# Reshaping a nanobody against an antibiotic biosynthesis monooxygenase

Our target is an antibiotic biosynthesis monooxygenase from Pseudomonadota. The site combines beta strands, neighbouring helices and a few loop residues, and it offers a mix of hydrophobic and charged side chains.

Here is the target: MISRRTLIGWLALAPLLASAEENQQQAPKSDTAEQMYGLIGQLVAAPGKRDELASILINGIAGMPGCLSYIVSNDLQDDNALWVTEVWQSKAQHGASLSLDSVRQAIAKGRPLIAGFGQRVETLPLGGQGV

And here is our starting nanobody, 120 residues long: QVQLQESGGGLVQAGGSLRLSCAASGSISIIDYMGWYRQAPGKQRELVAHSAYNGYTKYADSVKGRFTISRDNAKNTVYLQMNSLKPEDTAVYYCNAKELIGSAHWYPYWGQGTQVTVSS

Numbering is sequential along each chain, with no antibody scheme. Both structures and outcomes are computed rather than measured, with each mutation judged by how a model rates the predicted interface. Every round starts from the best design so far, which we call the parent.

## Round 1: D32E and W106F

We begin with D32E in CDR1 and W106F in CDR3, and the pair ranks worse. In the parent, Asp32 forms a salt bridge with the target's Arg111, while Trp106 lies against the target's Phe117 and Arg120. The variant has no reliable pose. Either the longer acid or the smaller ring could be responsible.

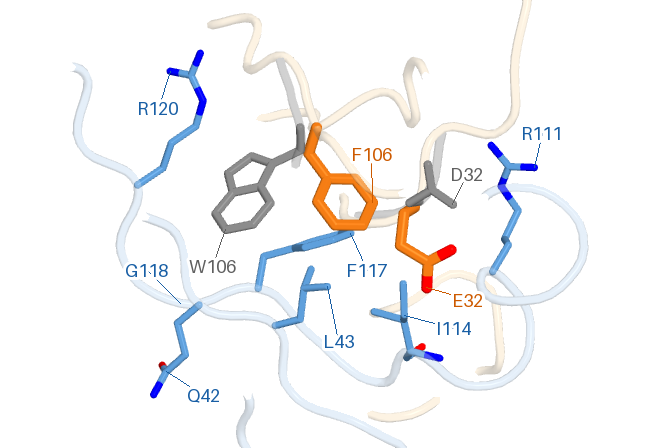
D32E and W106F laid onto the parent's pose near target Arg111, Phe117 and Arg120, with old side chains gray, new ones orange and target residues blue. Dashes in these pictures mark polar contacts in a single prediction; the description keeps to bonds found in a majority of the models.

## Round 2: G102P

G102P, in CDR3, scores below the parent. Gly102 only grazes the target's Leu98, Val103 and Ile107, yet with proline the model cannot place the binder confidently. Perhaps the loop needs a backbone shape that glycine allows and proline forbids.

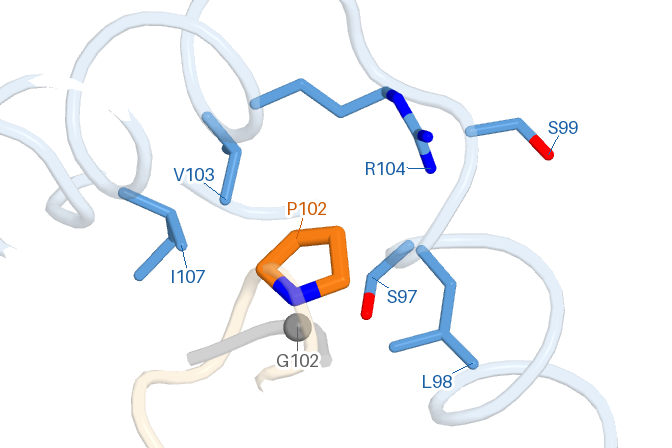
G102P beside target Leu98, Val103 and Ile107.

## Round 3: H50L and S103G

With H50L in CDR2 and S103G in CDR3, binding is less likely, by the model. His50 hardly reaches the target's Ala115 and Gly116, whereas Ser103 rests on the target's Tyr70 and makes a backbone hydrogen bond to it. No dependable pose emerges. Glycine may loosen the loop, but we cannot separate the mutations.

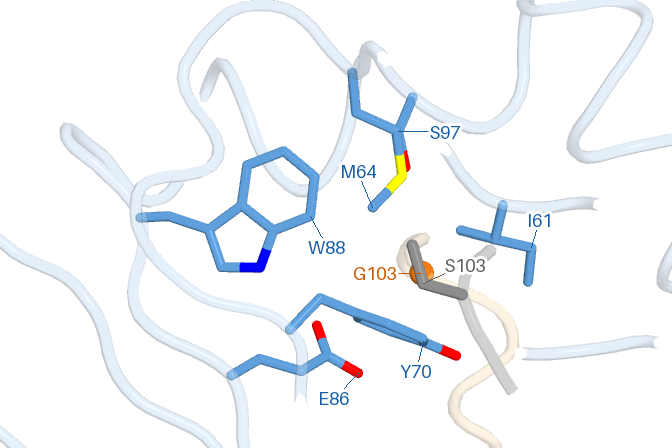
S103G near target Ile61, Tyr70 and Glu86.

## Round 4: W106Q and P108T

Next come W106Q and P108T in CDR3, which together rank worse. The parent's Trp106 covers target Phe117 and Arg120, and its Pro108 just brushes that arginine. The new pose is uncertain. Losing a broad aromatic face is a plausible cost, though losing proline's stiffness could matter too.

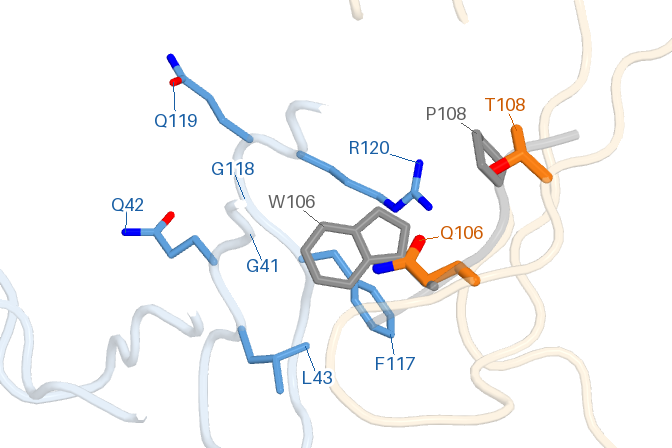
W106Q and P108T with target Gln42, Phe117 and Arg120.

## Round 5: D32E and A104P

Pairing D32E with A104P in CDR3 scores below the parent. Before the change, Asp32 bridges to target Arg111 and Ala104 touches target Leu57; afterwards, we have no trustworthy contacts. Both designs containing Glu32 have now lost ground, but each carries a second mutation.

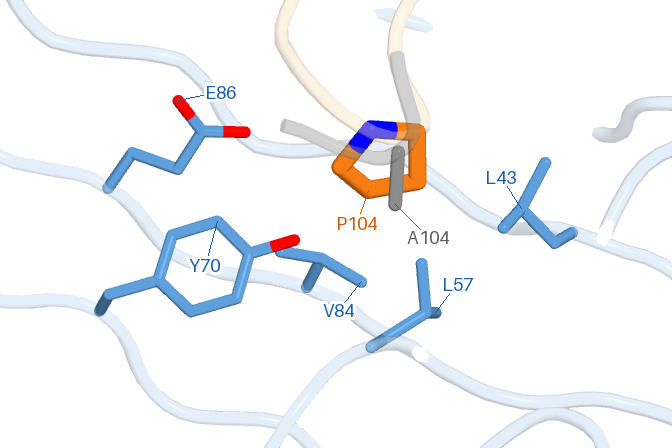
A104P among target Leu57, Val84 and Glu86.

## Round 6: Y107L

Y107L, in CDR3, ranks better and becomes the parent. Neither side chain has a steady contact with the target. Elsewhere, binder Ala104 trades target Leu57 for Val84, binder Asn54 gains target Pro112, and binder Leu100 loses target Ile114. The loop may settle differently, but the contacts do not directly explain the gain.

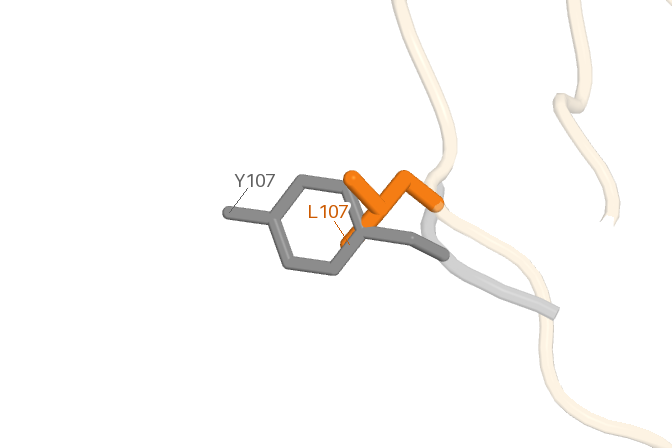
Y107L, with no target residue close enough to draw.

## Round 7: H105Y

By the model, H105Y in CDR3 makes the nanobody more likely to bind. In this parent, His105 leans only on the target's Leu39. Tyrosine keeps that contact and adds the target's His94, Leu98 and Arg120, so the larger ring seems to span the space between strands and helix. We carry it forward.

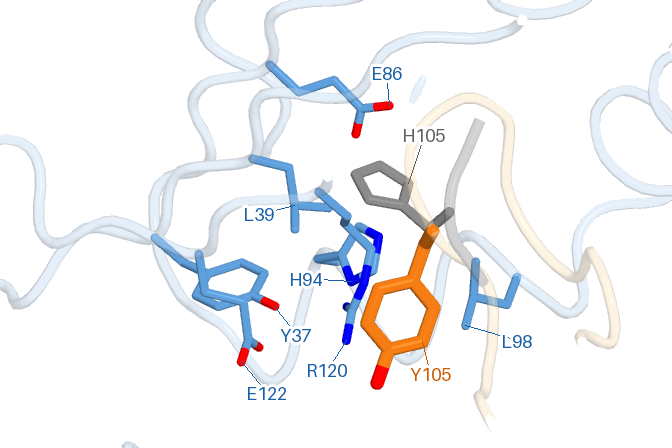
H105Y amid target Leu39, His94, Leu98 and Arg120.

## Round 8: Y56R and S103W

Y56R in CDR2, together with S103W, ranks far worse. The parent's Tyr56 sits on target Pro47 and Ala115, and its Ser103 now hydrogen bonds to target Tyr70 and Glu86. The variant finds no convincing pose. A charge on a nonpolar patch, a bulky ring in a small space, or both could explain that.

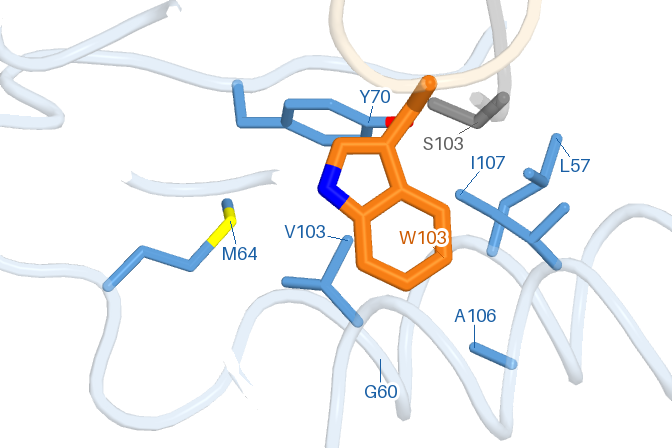
S103W near target Leu57, Tyr70 and Ile107.

## Round 9: D32T

On its own, D32T scores far below the parent. Asp32 touches the target's Phe117 and pairs its negative charge with the target's Arg111. Neutral threonine cannot form that salt bridge, and the binder's placement becomes uncertain. This suggests that the aspartate is an anchor.

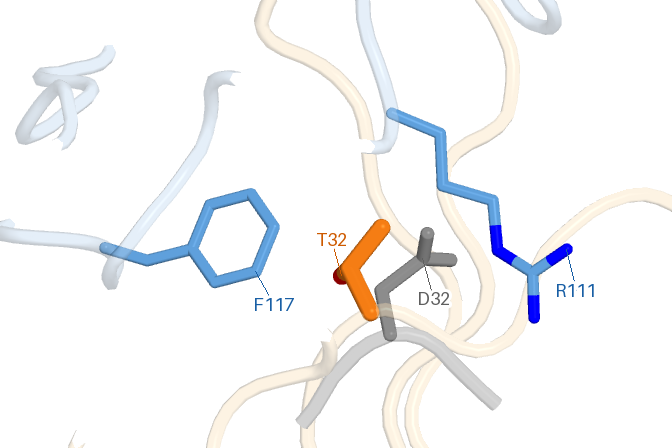
D32T beside target Arg111 and Phe117.

## Round 10: A104Y

A104Y leaves the nanobody far less likely to bind, by the model. Ala104 fits against the target's Val84 and Glu86, with a backbone hydrogen bond to the latter. Tyrosine gives no reliable pose, probably because a space suited to a methyl group cannot take a ring.

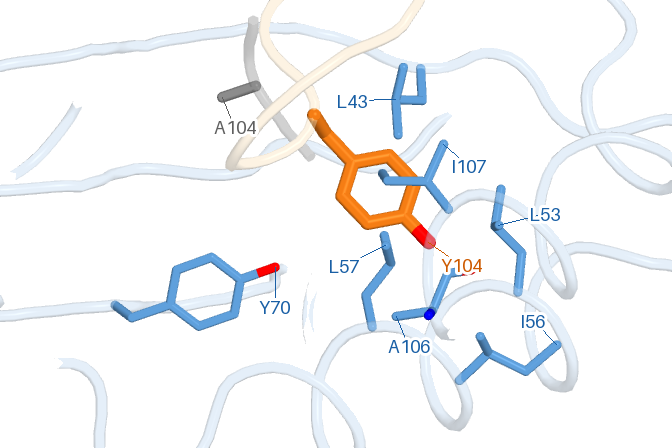
A104Y laid onto the parent's pose, near target Leu43, Leu57 and Tyr70.

## Round 11: G102W and A104G

Now G102W and A104G, and this combination ranks worse. Where Gly102 made only glancing contact, tryptophan meets a broad target surface including Leu53, Leu57, Ile107 and Ile114. Position 104 leaves target Val84 and Glu86 for a backbone hydrogen bond to target His94. Notice that the pose itself changes: extra contacts at one residue need not make a better interface.

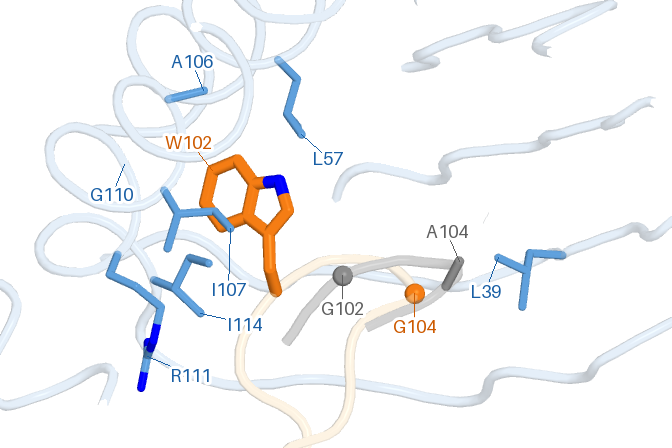
G102W and A104G, with the old binder laid onto the new pose, near target Leu57, Ile107 and Ile114.

## Round 12: Y56F and Y105H

The design with Y56F and Y105H scores below the parent. Phe56 keeps tyrosine's contacts with target Pro47 and Ala115. His105 still touches target Leu39 and His94 and hydrogen bonds to target Arg120, but no longer reaches target Leu98. Since round 7 tests position 105 alone, the return to histidine is the likelier cause.

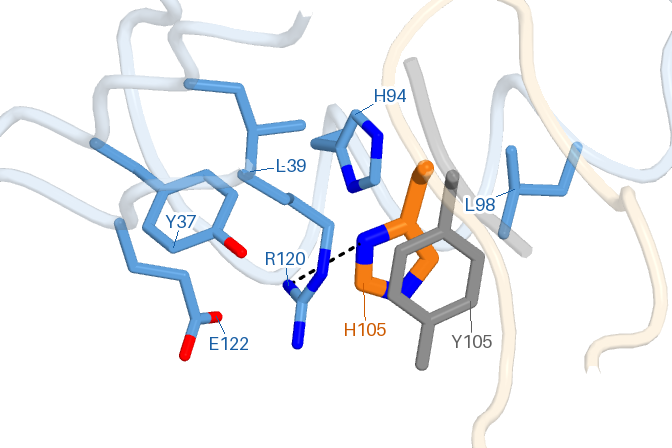
Y105H with target Leu39, His94, Leu98 and Arg120.

## Round 13: K98I and S103P

K98I and S103P, both in CDR3, rank better, and we keep both. Ile98 lies on the target's Phe117 as lysine did, without the charge. Pro103 gives up serine's hydrogen bonds to target Tyr70 and Glu86, stays against Tyr70 and adds target Ile61. Binder Ala104 also loses its hydrogen bond to Glu86, and binder Trp106 its contact with target Gln119. Nonpolar packing or a stiffer loop may outweigh these losses, though neither mutation can take sole credit.

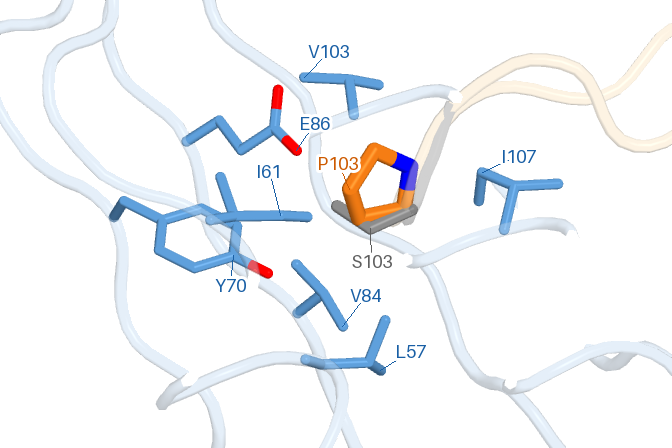
S103P among target Ile61, Tyr70 and Glu86.

## Round 14: I101R

I101R, in CDR3, scores about level with the parent, so Ile101 stays. Both residues contact the target's Leu98. Arginine's hydrocarbon stem can presumably stand in for isoleucine while its charge faces solvent.

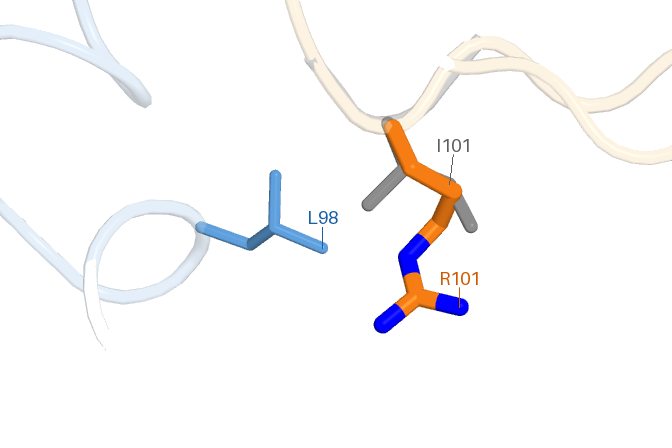
I101R beside target Leu98.

## Round 15: I30V and N54G

With I30V in CDR1 and N54G in CDR2, the design scores above the parent and replaces it. Val30 preserves the contact with target Arg111. Gly54 gives up asparagine's hydrogen bonds to the target backbone at Pro112 and Ile114 and only skims Pro112, while binder Tyr53 now settles against that proline. Glycine may let the loop adjust, but the mutations are not tested separately.

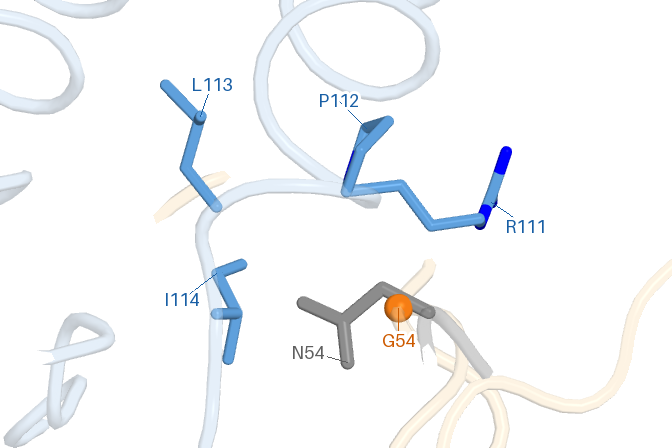
N54G near target Arg111, Pro112 and Ile114.

## Round 16: Y56I

Y56I ranks far worse. In this parent, Tyr56 covers the target's Ala46 and Ala115; with isoleucine, no pose is dependable. Hydrophobicity alone appears insufficient, and a flat ring may suit these small residues better than a branched chain.

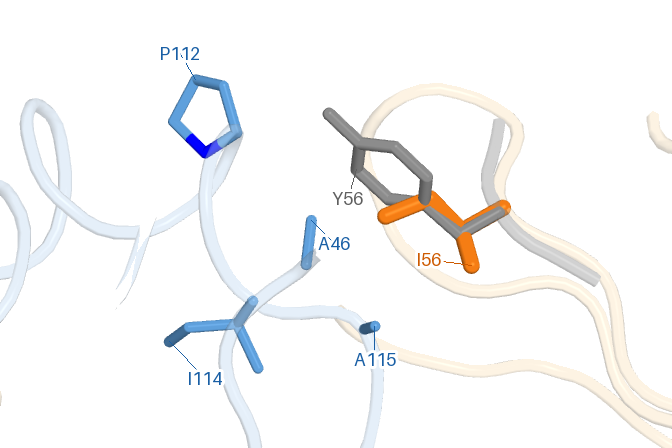
Y56I laid onto the parent's pose, near target Ala46 and Ala115.

## Round 17: Y33L

Y33L, in CDR1, is more likely to bind, by the model, and is kept. Tyrosine touches the target's Gly116 and Phe117, and leucine retains only Phe117. Binder Tyr105 also loses target Leu98. Leucine may fit the phenyl ring more comfortably, but the contacts alone do not account for the improvement.

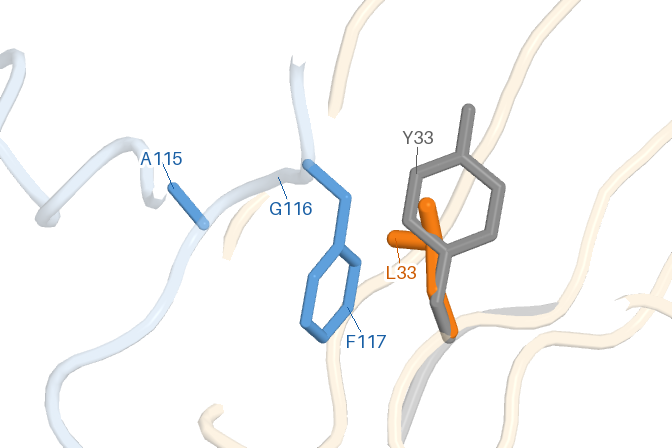
Y33L, with the old binder laid onto the new pose, beside target Ala115, Gly116 and Phe117.

## The design with I30V, Y33L, N54G, K98I, S103P, H105Y and Y107L

The best design carries these seven mutations. It ranks far better than the start, and its interface is predicted with confidence.

Here is its sequence: QVQLQESGGGLVQAGGSLRLSCAASGSISVIDLMGWYRQAPGKQRELVAHSAYGGYTKYADSVKGRFTISRDNAKNTVYLQMNSLKPEDTAVYYCNAIELIGPAYWLPYWGQGTQVTVSS

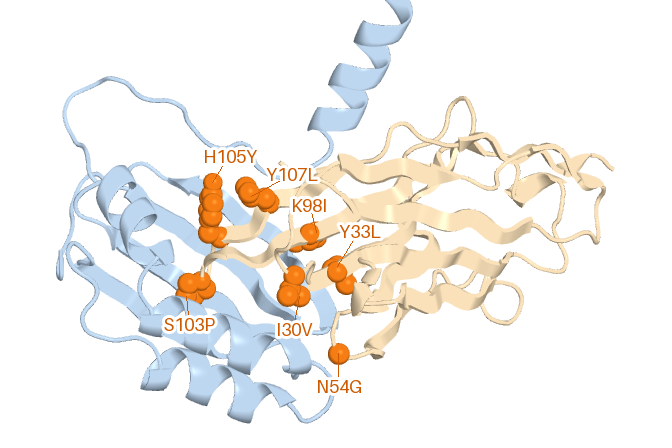
The whole final complex, with the target pale blue, the binder pale orange and side chains that differ from the start as orange spheres.

So what does this target want? The predictions favor a nonpolar cluster around its Phe117, supplied by the binder's Leu33, Ile98, Leu100 and Trp106. Beside that, they favor aspartate at binder position 32 to pair with target Arg111, and an aromatic ring at binder position 56 over target Ala46 and Ala115.

Along CDR3, they favor compact residues followed by large rings: Gly102, then Pro103 against target Ile61 and Tyr70, Ala104 against target Val84 and Glu86, and Tyr105 against target Leu39, His94 and Arg120. The binder's Trp106 spreads across the target's strands, although it is only ever mutated alongside another residue. Binder position 101 accepts isoleucine or arginine, and leucine is preferred to tyrosine at 107 despite having no steady contact.

What the predictions discourage in the binder is removing the acid at 32, trading away the ring at 56, putting proline at 102 or crowding position 104.